# Replacements in a nanobody directed at a dodecin domain-containing protein

An arginine projects from a helix of the target, a dodecin domain-containing protein from Gammaproteobacteria, and pairs with an aspartate in the nanobody's CDR3. From there the site runs past a hydrophobic patch and along an exposed strand to the target's N-terminal loop. All structures and binding effects described here are computational estimates and would need confirming by experiment.

Target sequence: MNCIYDPRGERIAMTVSSVSTLTASSPESWQDALVRGVARARKTLRGIHRVEVIAERALVERGEIKNYEVELKIIFSLDD

Starting nanobody: QVQLQESGGGLVQPGGSLTLSCAASGYTFSEYNTGWFRQAPGKENEGVAAIDESGDSITYADSVKGRFTISRDNAKDTVYLRMNSLKPEDTAIYYCASWKVDIDEGDITYYWGQGTQVTVSS

Modelled complex:
Amino acid sequence: MNCIYDPRGERIAMTVSSVSTLTASSPESWQDALVRGVARARKTLRGIHRVEVIAERALVERGEIKNYEVELKIIFSLDD
Amino acid sequence: QVQLQESGGGLVQPGGSLTLSCAASGYTFSEYNTGWFRQAPGKENEGVAAIDESGDSITYADSVKGRFTISRDNAKDTVYLRMNSLKPEDTAIYYCASWKVDIDEGDITYYWGQGTQVTVSS
Repeated sequence: MNCIYDPRGERIAMTVSSVSTLTASSPESWQDALVRGVARARKTLRGIHRVEVIAERALVERGEIKNYEVELKIIFSLDD
Repeated sequence: QVQLQESGGGLVQPGGSLTLSCAASGYTFSEYNTGWFRQAPGKENEGVAAIDESGDSITYADSVKGRFTISRDNAKDTVYLRMNSLKPEDTAIYYCASWKVDIDEGDITYYWGQGTQVTVSS
């Protein structure tokens, strides 16, 4: 459970969402990159309820796509 | 030295308006989520509104939707809460807070302000 403590050391009831941005990649596809990104976020964040794809990028070398990259906003509740 | 300083609180009649400000210093404000939290006597601290680092993602508690507006000005390192149609149940100490989450480490860095009193008296 991700949480913030108020100045008195009490946990707060988080009725709003927090946002964290990450970049994830895959040699296979943007969809796989997204899945990998969410899996990575799930290791440390609880309460994920929305993911927004900000950008999809591809690394191209010698005319071939070598890597698919996504930039994600992970939206989650701090006290879940 | 990190500092968050709220201002703009006070006494107001039901139906009135106030705008709270929170001035940040001592850290890179533009890299943090920032939000407003409130605590009424005998109640838990609760989130009121939050805004992400760019200002593009905003959330509100259900109890304030349509009445309160959060905004930020990263050039001035300041976050605002415009409060309209105030009700007695909005009476609380209002705190601003900033937080940044490291997804890979799972760490949360956060800072709290000192609080400003808002009283809505009937």

Numbering is sequential along each chain and follows no antibody scheme. Each mutant is built on and compared with the reference, the best design up to that point.

## Aspartate 104 to phenylalanine, tyrosine 110 to arginine

The Phe104/Arg110 mutant greatly weakens predicted binding. In the reference, CDR3 residue Asp104 forms the salt bridge with target Arg40, and Tyr110 packs against target Ile4. The mutant cannot be placed reliably, perhaps because phenylalanine offers no countercharge and arginine is a poor hydrophobic partner. The starting design remains the reference.

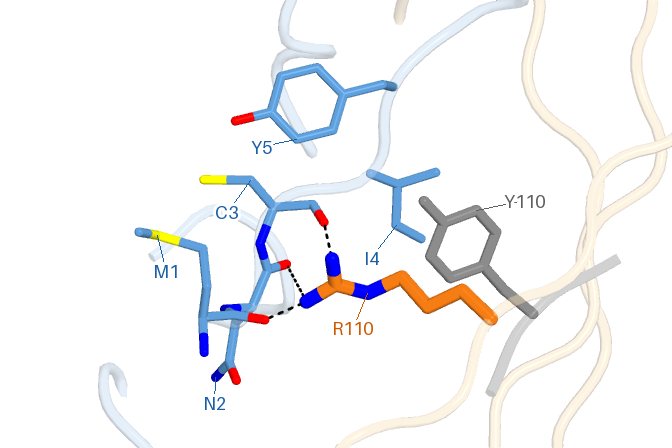
Tyrosine 110 to arginine near target Asn2, Ile4 and Tyr5, with the old side chain gray, the new one orange and target residues blue. The close-ups each come from a single predicted structure, whose polar contacts are dashed; a bond that most other predictions lack is treated as absent in the text.

## Isoleucine 103 to arginine, isoleucine 108 to threonine, tyrosine 110 to threonine

These CDR3 replacements are expected to weaken binding severely. Ile103 normally nestles among target Ser20, Leu22, Ala41 and Leu45, while its backbone hydrogen-bonds to target Thr44. Ile108 and Tyr110 rest on target Asn2 and Ile4. No dependable complex emerges, plausibly because a charge meets the hydrophobic patch while two other side chains shrink.

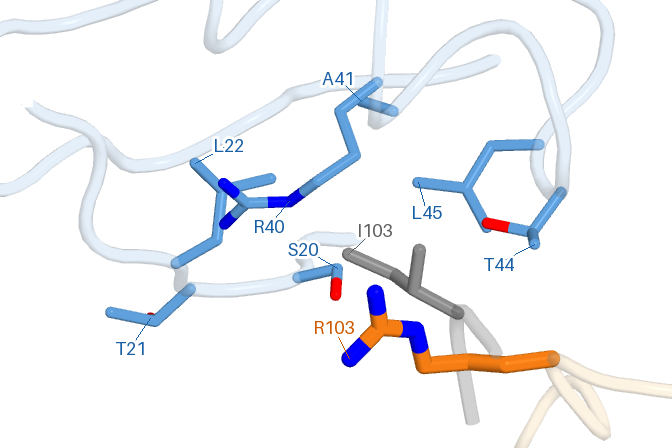
Isoleucine 103 to arginine near target Leu22, Ala41 and Leu45.

## Isoleucine 103 to glutamate, aspartate 104 to serine

Against the target, the Glu103/Ser104 mutant is predicted to perform far worse than the reference. Its binding position is unresolved. Burying a carboxylate by target Leu22 and Leu45 would be costly, and serine cannot sustain the salt bridge to target Arg40.

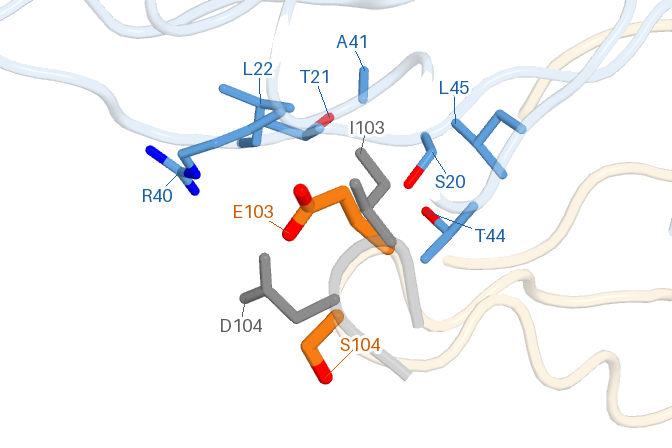
Isoleucine 103 to glutamate and aspartate 104 to serine near target Leu22, Arg40 and Leu45.

## Threonine 59 to tyrosine, tryptophan 99 to lysine, isoleucine 103 to histidine

This triple mutant shows a large loss in computed affinity. In the reference, Thr59 of CDR2 hydrogen-bonds to the backbone of target Ser17. Trp99 of CDR3 covers target Ile4, Ser18 and Leu78 and hydrogen-bonds to that serine. With both changed along with Ile103, no reliable complex is found, and the loss cannot be apportioned.

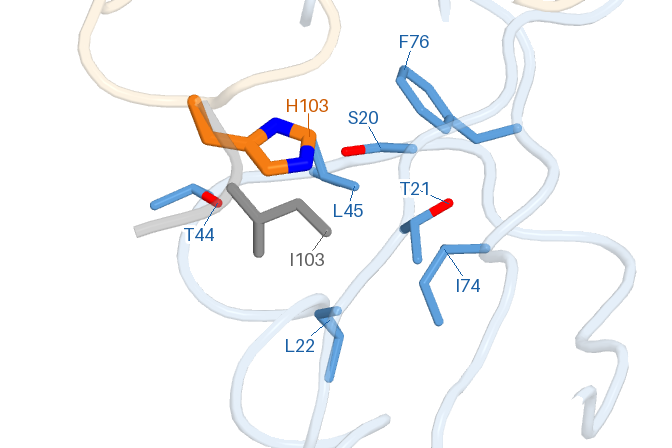
Isoleucine 103 to histidine, laid onto the reference pose, near target Leu22, Leu45 and Phe76.

## Serine 57 to phenylalanine, glutamate 105 to arginine

For the Phe57/Arg105 mutant, predicted affinity rises. Ser57 in CDR2 only grazes target Val19 and Lys73, whereas the phenylalanine ring lies against target Val19, Glu52 and Ile75. Position 105 in CDR3 just brushes target Thr44 with either charge, so the added nonpolar packing is the likelier cause. This mutant becomes the reference.

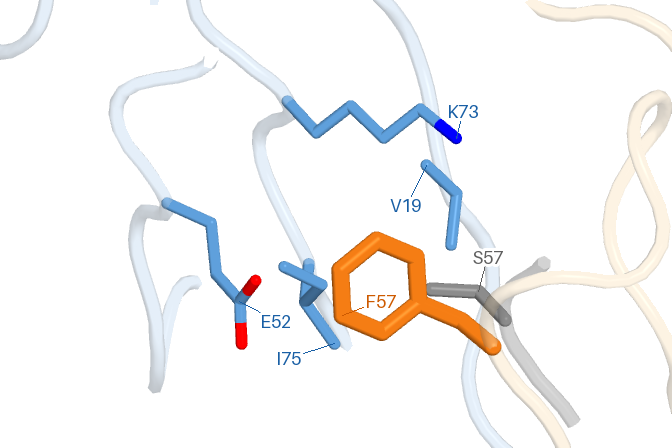
Serine 57 to phenylalanine near target Val19, Glu52, Lys73 and Ile75.

## Glutamate 53 to glutamine, valine 101 to threonine, glycine 106 to serine

Together, these replacements push modelled binding downward. Thr101 in CDR3 keeps valine's backbone hydrogen bond to target Ser20 and its packing on target Phe76, while positions 53 and 106 stay peripheral. The contacts offer no clear explanation, although a hydroxyl may suit the aromatic neighbour less well than a methyl. The reference stands.

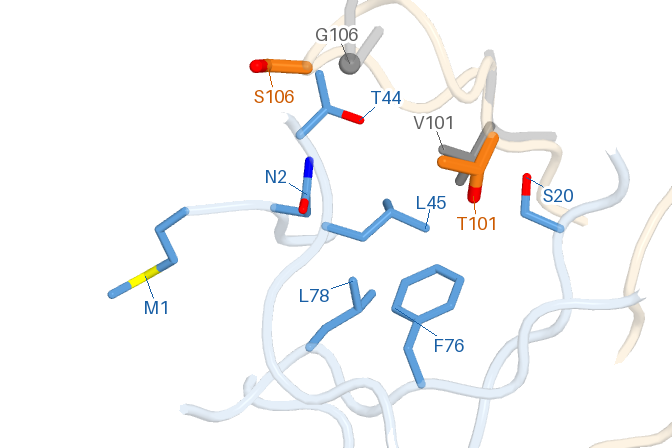
Valine 101 to threonine and glycine 106 to serine near target Ser20, Thr44 and Phe76.

## Alanine 50 to proline, glutamate 53 to aspartate, tyrosine 110 to arginine

The Pro50/Asp53/Arg110 mutant has essentially no effect on predicted binding. Pro50 in CDR2 keeps alanine's contact with target Val16 and adds Leu78, while Asp53 makes no stable contact and Arg110 leaves target Ile4. The nanobody shifts, losing the hydrogen bonds from framework Gly47 but bringing Phe57 onto target Ser17 and Ser18. Gains and losses may cancel, and the reference is kept. Arg110 being tolerated here hints that Phe104 was the costlier change in the first mutant.

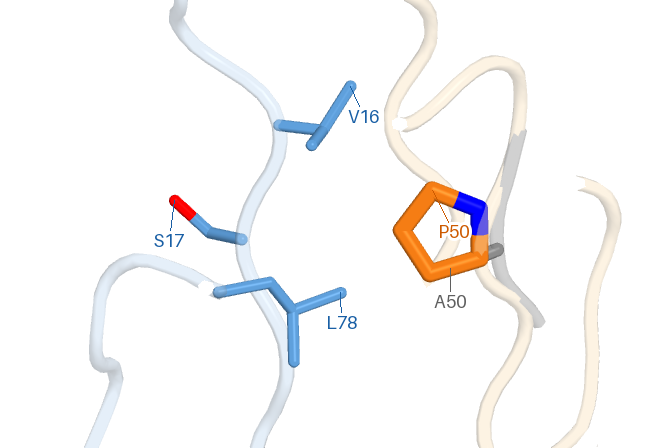
Alanine 50 to proline near target Val16, Ser17 and Leu78, with the reference laid onto the new pose.

## Aspartate 56 to glutamate, tyrosine 110 to leucine

This pair is expected to weaken binding. Asp56 in CDR2 forms a salt bridge with target Lys73 that glutamate fails to keep, suggesting that charge alone is insufficient. Leu110 still meets target Ile4, and framework Phe37 joins it, but the nanobody's Trp99 and Trp112 both lose that contact.

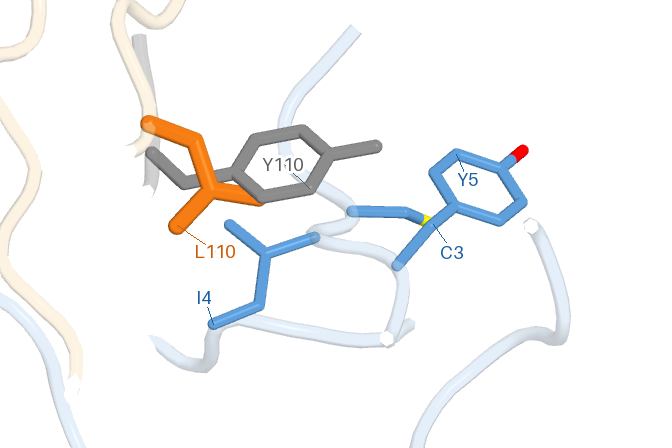
Tyrosine 110 to leucine near target Cys3, Ile4 and Tyr5.

## Serine 54 to asparagine, aspartate 104 to glycine

The Asn54/Gly104 mutant performs worse than the reference in the prediction. Ser54 of CDR2 hydrogen-bonds to target Lys73 and Asp104 pairs with target Arg40, but neither new residue holds a contact. Some new packing by Phe57 and Val101 apparently cannot offset these and other lost contacts.

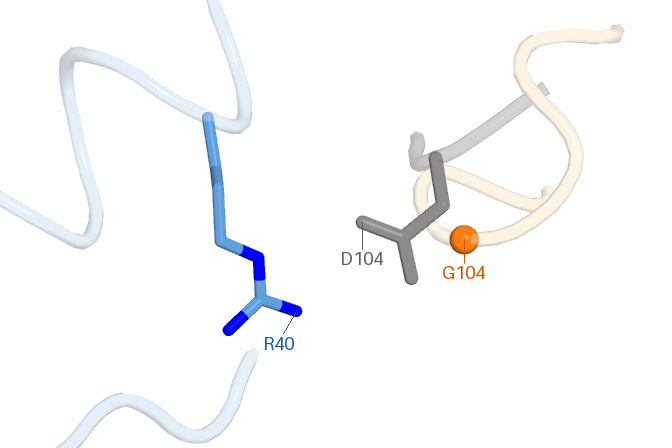
Aspartate 104 to glycine near target Arg40.

## Aspartate 56 to serine, isoleucine 103 to threonine, glycine 106 to aspartate

These replacements bring a loss in computed affinity. Ser56 gives up target Lys73, and the smaller, polar Thr103 retains only target Leu22 from isoleucine's patch. As the nanobody shifts, Asp106 packs on target Lys43 and hydrogen-bonds to target Thr44, which seems too little compensation.

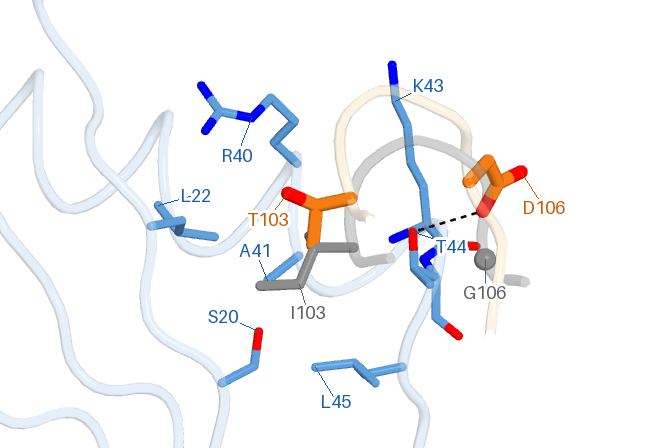
Isoleucine 103 to threonine and glycine 106 to aspartate near target Leu22, Lys43 and Thr44.

## Asparagine 33 to lysine, threonine 59 to tyrosine, aspartate 104 to serine

For this mutant, predicted affinity falls steeply, and no credible complex results. Asn33 of CDR1 and Thr59 hydrogen-bond to the target backbone at Val19 and Ser17, respectively. Longer side chains may not fit so near the strand, and the partner of target Arg40 is removed too.

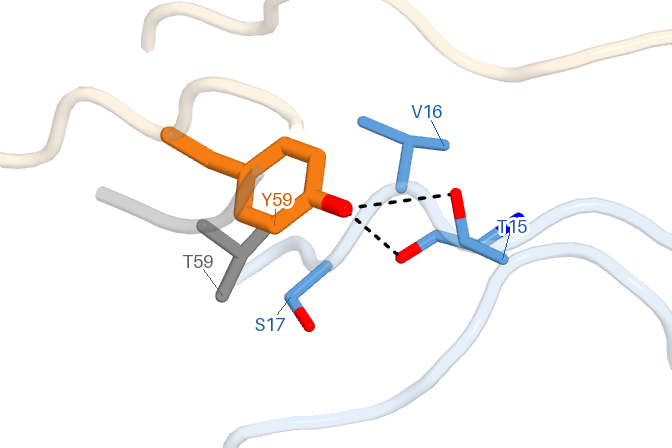
Threonine 59 to tyrosine near target Thr15, Val16 and Ser17.

## Asparagine 33 to aspartate, aspartate 56 to isoleucine

The Asp33/Ile56 combination drives modelled binding sharply downward. Asp33 keeps the hydrogen bond to target Val19 and adds one to target Ser18. Ile56 and Ser54 lose target Lys73, which pairs with the nanobody's Glu53 instead, and Gly47 loses a backbone bond to target Ala13. These changes hardly explain so large a drop, though desolvating Asp33 may contribute.

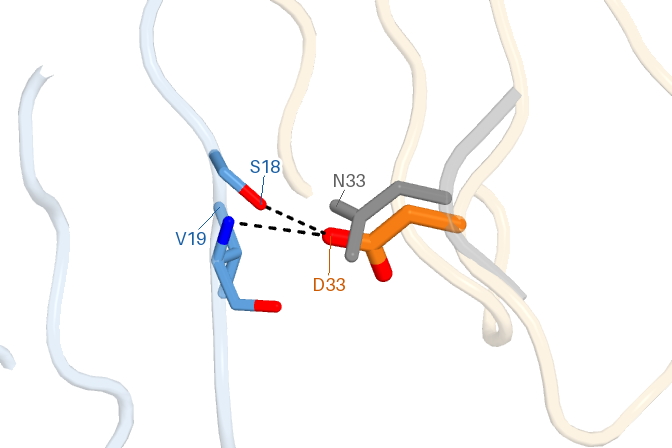
Asparagine 33 to aspartate near target Ser18 and Val19.

## Glutamate 53 to valine, valine 101 to threonine, isoleucine 103 to glycine

This trio greatly weakens predicted binding and leaves the nanobody's placement uncertain. Glu53 is marginal in the reference, and Thr101 kept its contacts in an earlier mutant. Suspicion therefore falls mainly on Gly103, which has no side chain to cover target Leu22, Ala41 and Leu45.

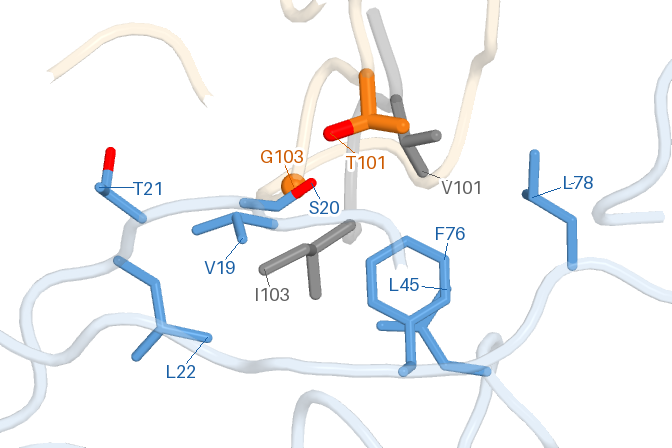
Isoleucine 103 to glycine and valine 101 to threonine, laid onto the reference pose, near target Leu22, Leu45 and Phe76.

## Asparagine 33 to serine, threonine 59 to serine, glycine 106 to arginine

The Ser33/Ser59/Arg106 mutant is expected to improve binding. Ser33 gives up the hydrogen bond to target Val19, while Ser59 keeps the one to target Ser17 and packs there instead of on Val16. Arg106 lies against target Lys43 despite their like charges. The nanobody shifts, bringing Phe57 onto target Ser17 and Ser18 and Val101 onto target Leu45, at the cost of framework contacts with target Ile12, Ala13 and Met14. No single replacement can be credited, and all three pass into the new reference.

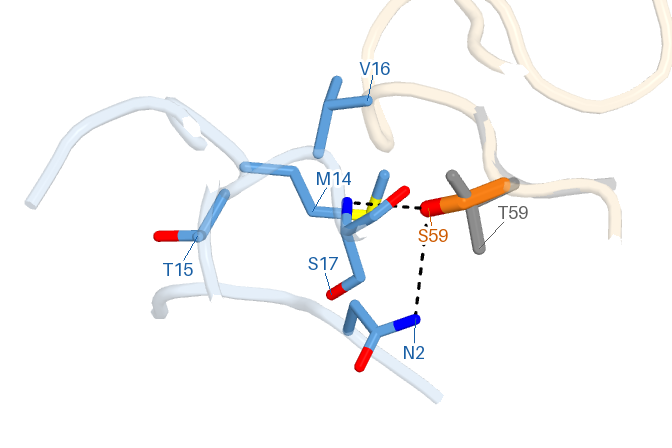
Threonine 59 to serine near target Thr15, Val16 and Ser17, with the previous reference laid onto the new pose.

## Glutamate 53 to proline, aspartate 107 to arginine, tyrosine 110 to valine

Against the target, this mutant is predicted to outperform the reference. Tyr110 has no stable contact in the reference, whereas the compact Val110 packs on target Ile4 as the pose shifts again. Position 53 remains out of contact and position 107 only skims target Thr44. Restored hydrophobic packing is a plausible cause, though unproven. The mutant becomes the reference.

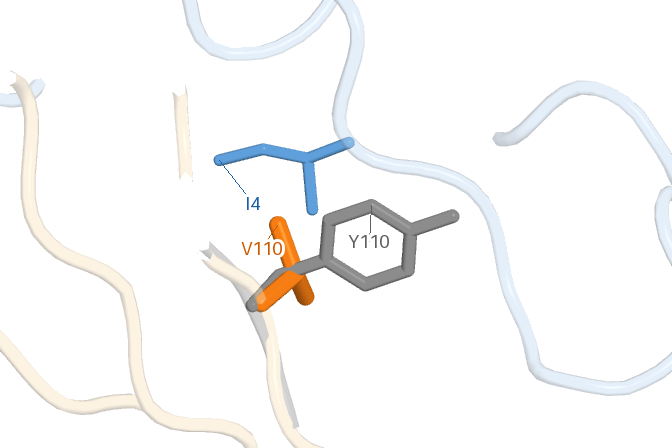
Tyrosine 110 to valine near target Ile4, with the previous reference laid onto the new pose.

## Serine 59 to tyrosine, tryptophan 99 to histidine

The Tyr59/His99 mutant shows a large loss in computed affinity, with no trustworthy complex. Tyrosine may be too bulky for serine's place at target Ser17, and histidine offers less surface than tryptophan to span target Ile4 and Leu78. Either could be responsible.

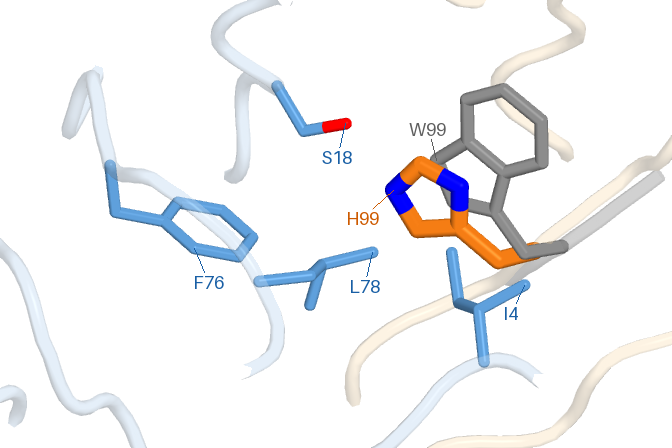
Tryptophan 99 to histidine near target Ile4, Ser18 and Leu78.

## Phenylalanine 57 to serine, serine 59 to threonine, arginine 106 to glycine

With these three returns to starting residues, predicted affinity falls markedly. Ser57 keeps only target Val19, losing Ser17, Ser18 and Ile75. Thr59 makes the same contacts as serine, and Gly106 leaves target Lys43. The missing ring probably matters most, although Arg106 may also contribute. The reference is retained.

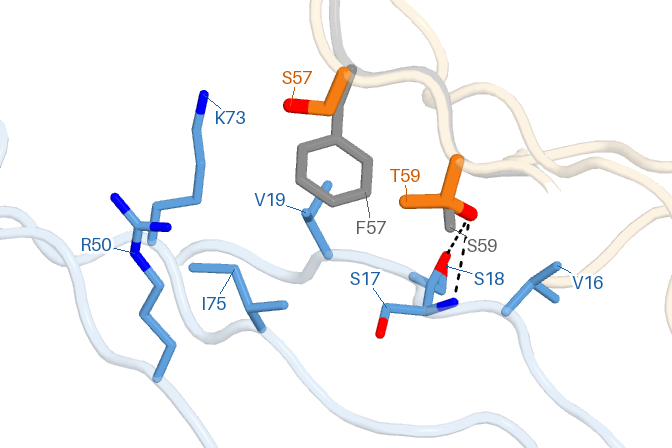
Phenylalanine 57 to serine and serine 59 to threonine near target Ser17, Val19 and Ile75.

## The final design and what the predictions favor

The best design carries Ser33, Pro53, Phe57, Ser59, Arg105, Arg106, Arg107 and Val110. It is predicted to bind far better than the starting nanobody, with moderate confidence in the interface.

Final nanobody: QVQLQESGGGLVQPGGSLTLSCAASGYTFSEYSTGWFRQAPGKENEGVAAIDPSGDFISYADSVKGRFTISRDNAKDTVYLRMNSLKPEDTAIYYCASWKVDIDRRRITVYWGQGTQVTVSS

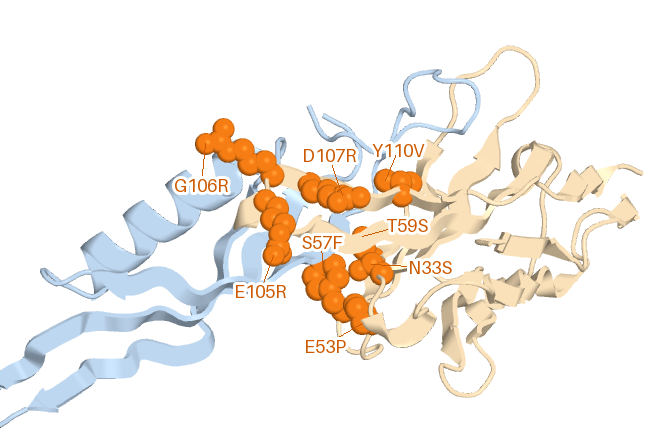
The final complex, with the target pale blue, the nanobody pale orange and side chains that differ from the start as orange spheres.

Every mutant combines replacements, so preferences at single positions are inferences. At the target's helix, the predictions favor a branched hydrophobic residue at nanobody position 103, against target Leu22 and Ala41, with Val101 alongside and Asp104 facing target Arg40. Along the target's strand, they favor an aromatic ring at position 57 over target Val19 and Ile75, and a small hydroxyl side chain at 59 for the backbone of target Ser17.

Target Ile4 gathers nonpolar partners: Trp99, Val110 and framework Trp112. Framework Phe37, Gln39, Asn45 and Tyr95, never varied, add packing and hydrogen bonds along the target loop from Asp6 to Ala13.

The predictions disfavor polar, charged or missing side chains at position 103 and any loss of the carboxylate at 104. They also disfavor tyrosine at 59 and replacing Trp99, though Trp99 is only ever changed alongside that tyrosine. Asp56 and Ser54 are best left alone, since every mutant altering them is predicted to bind less well, even though their partner, target Lys73, is not among the final design's main contacts.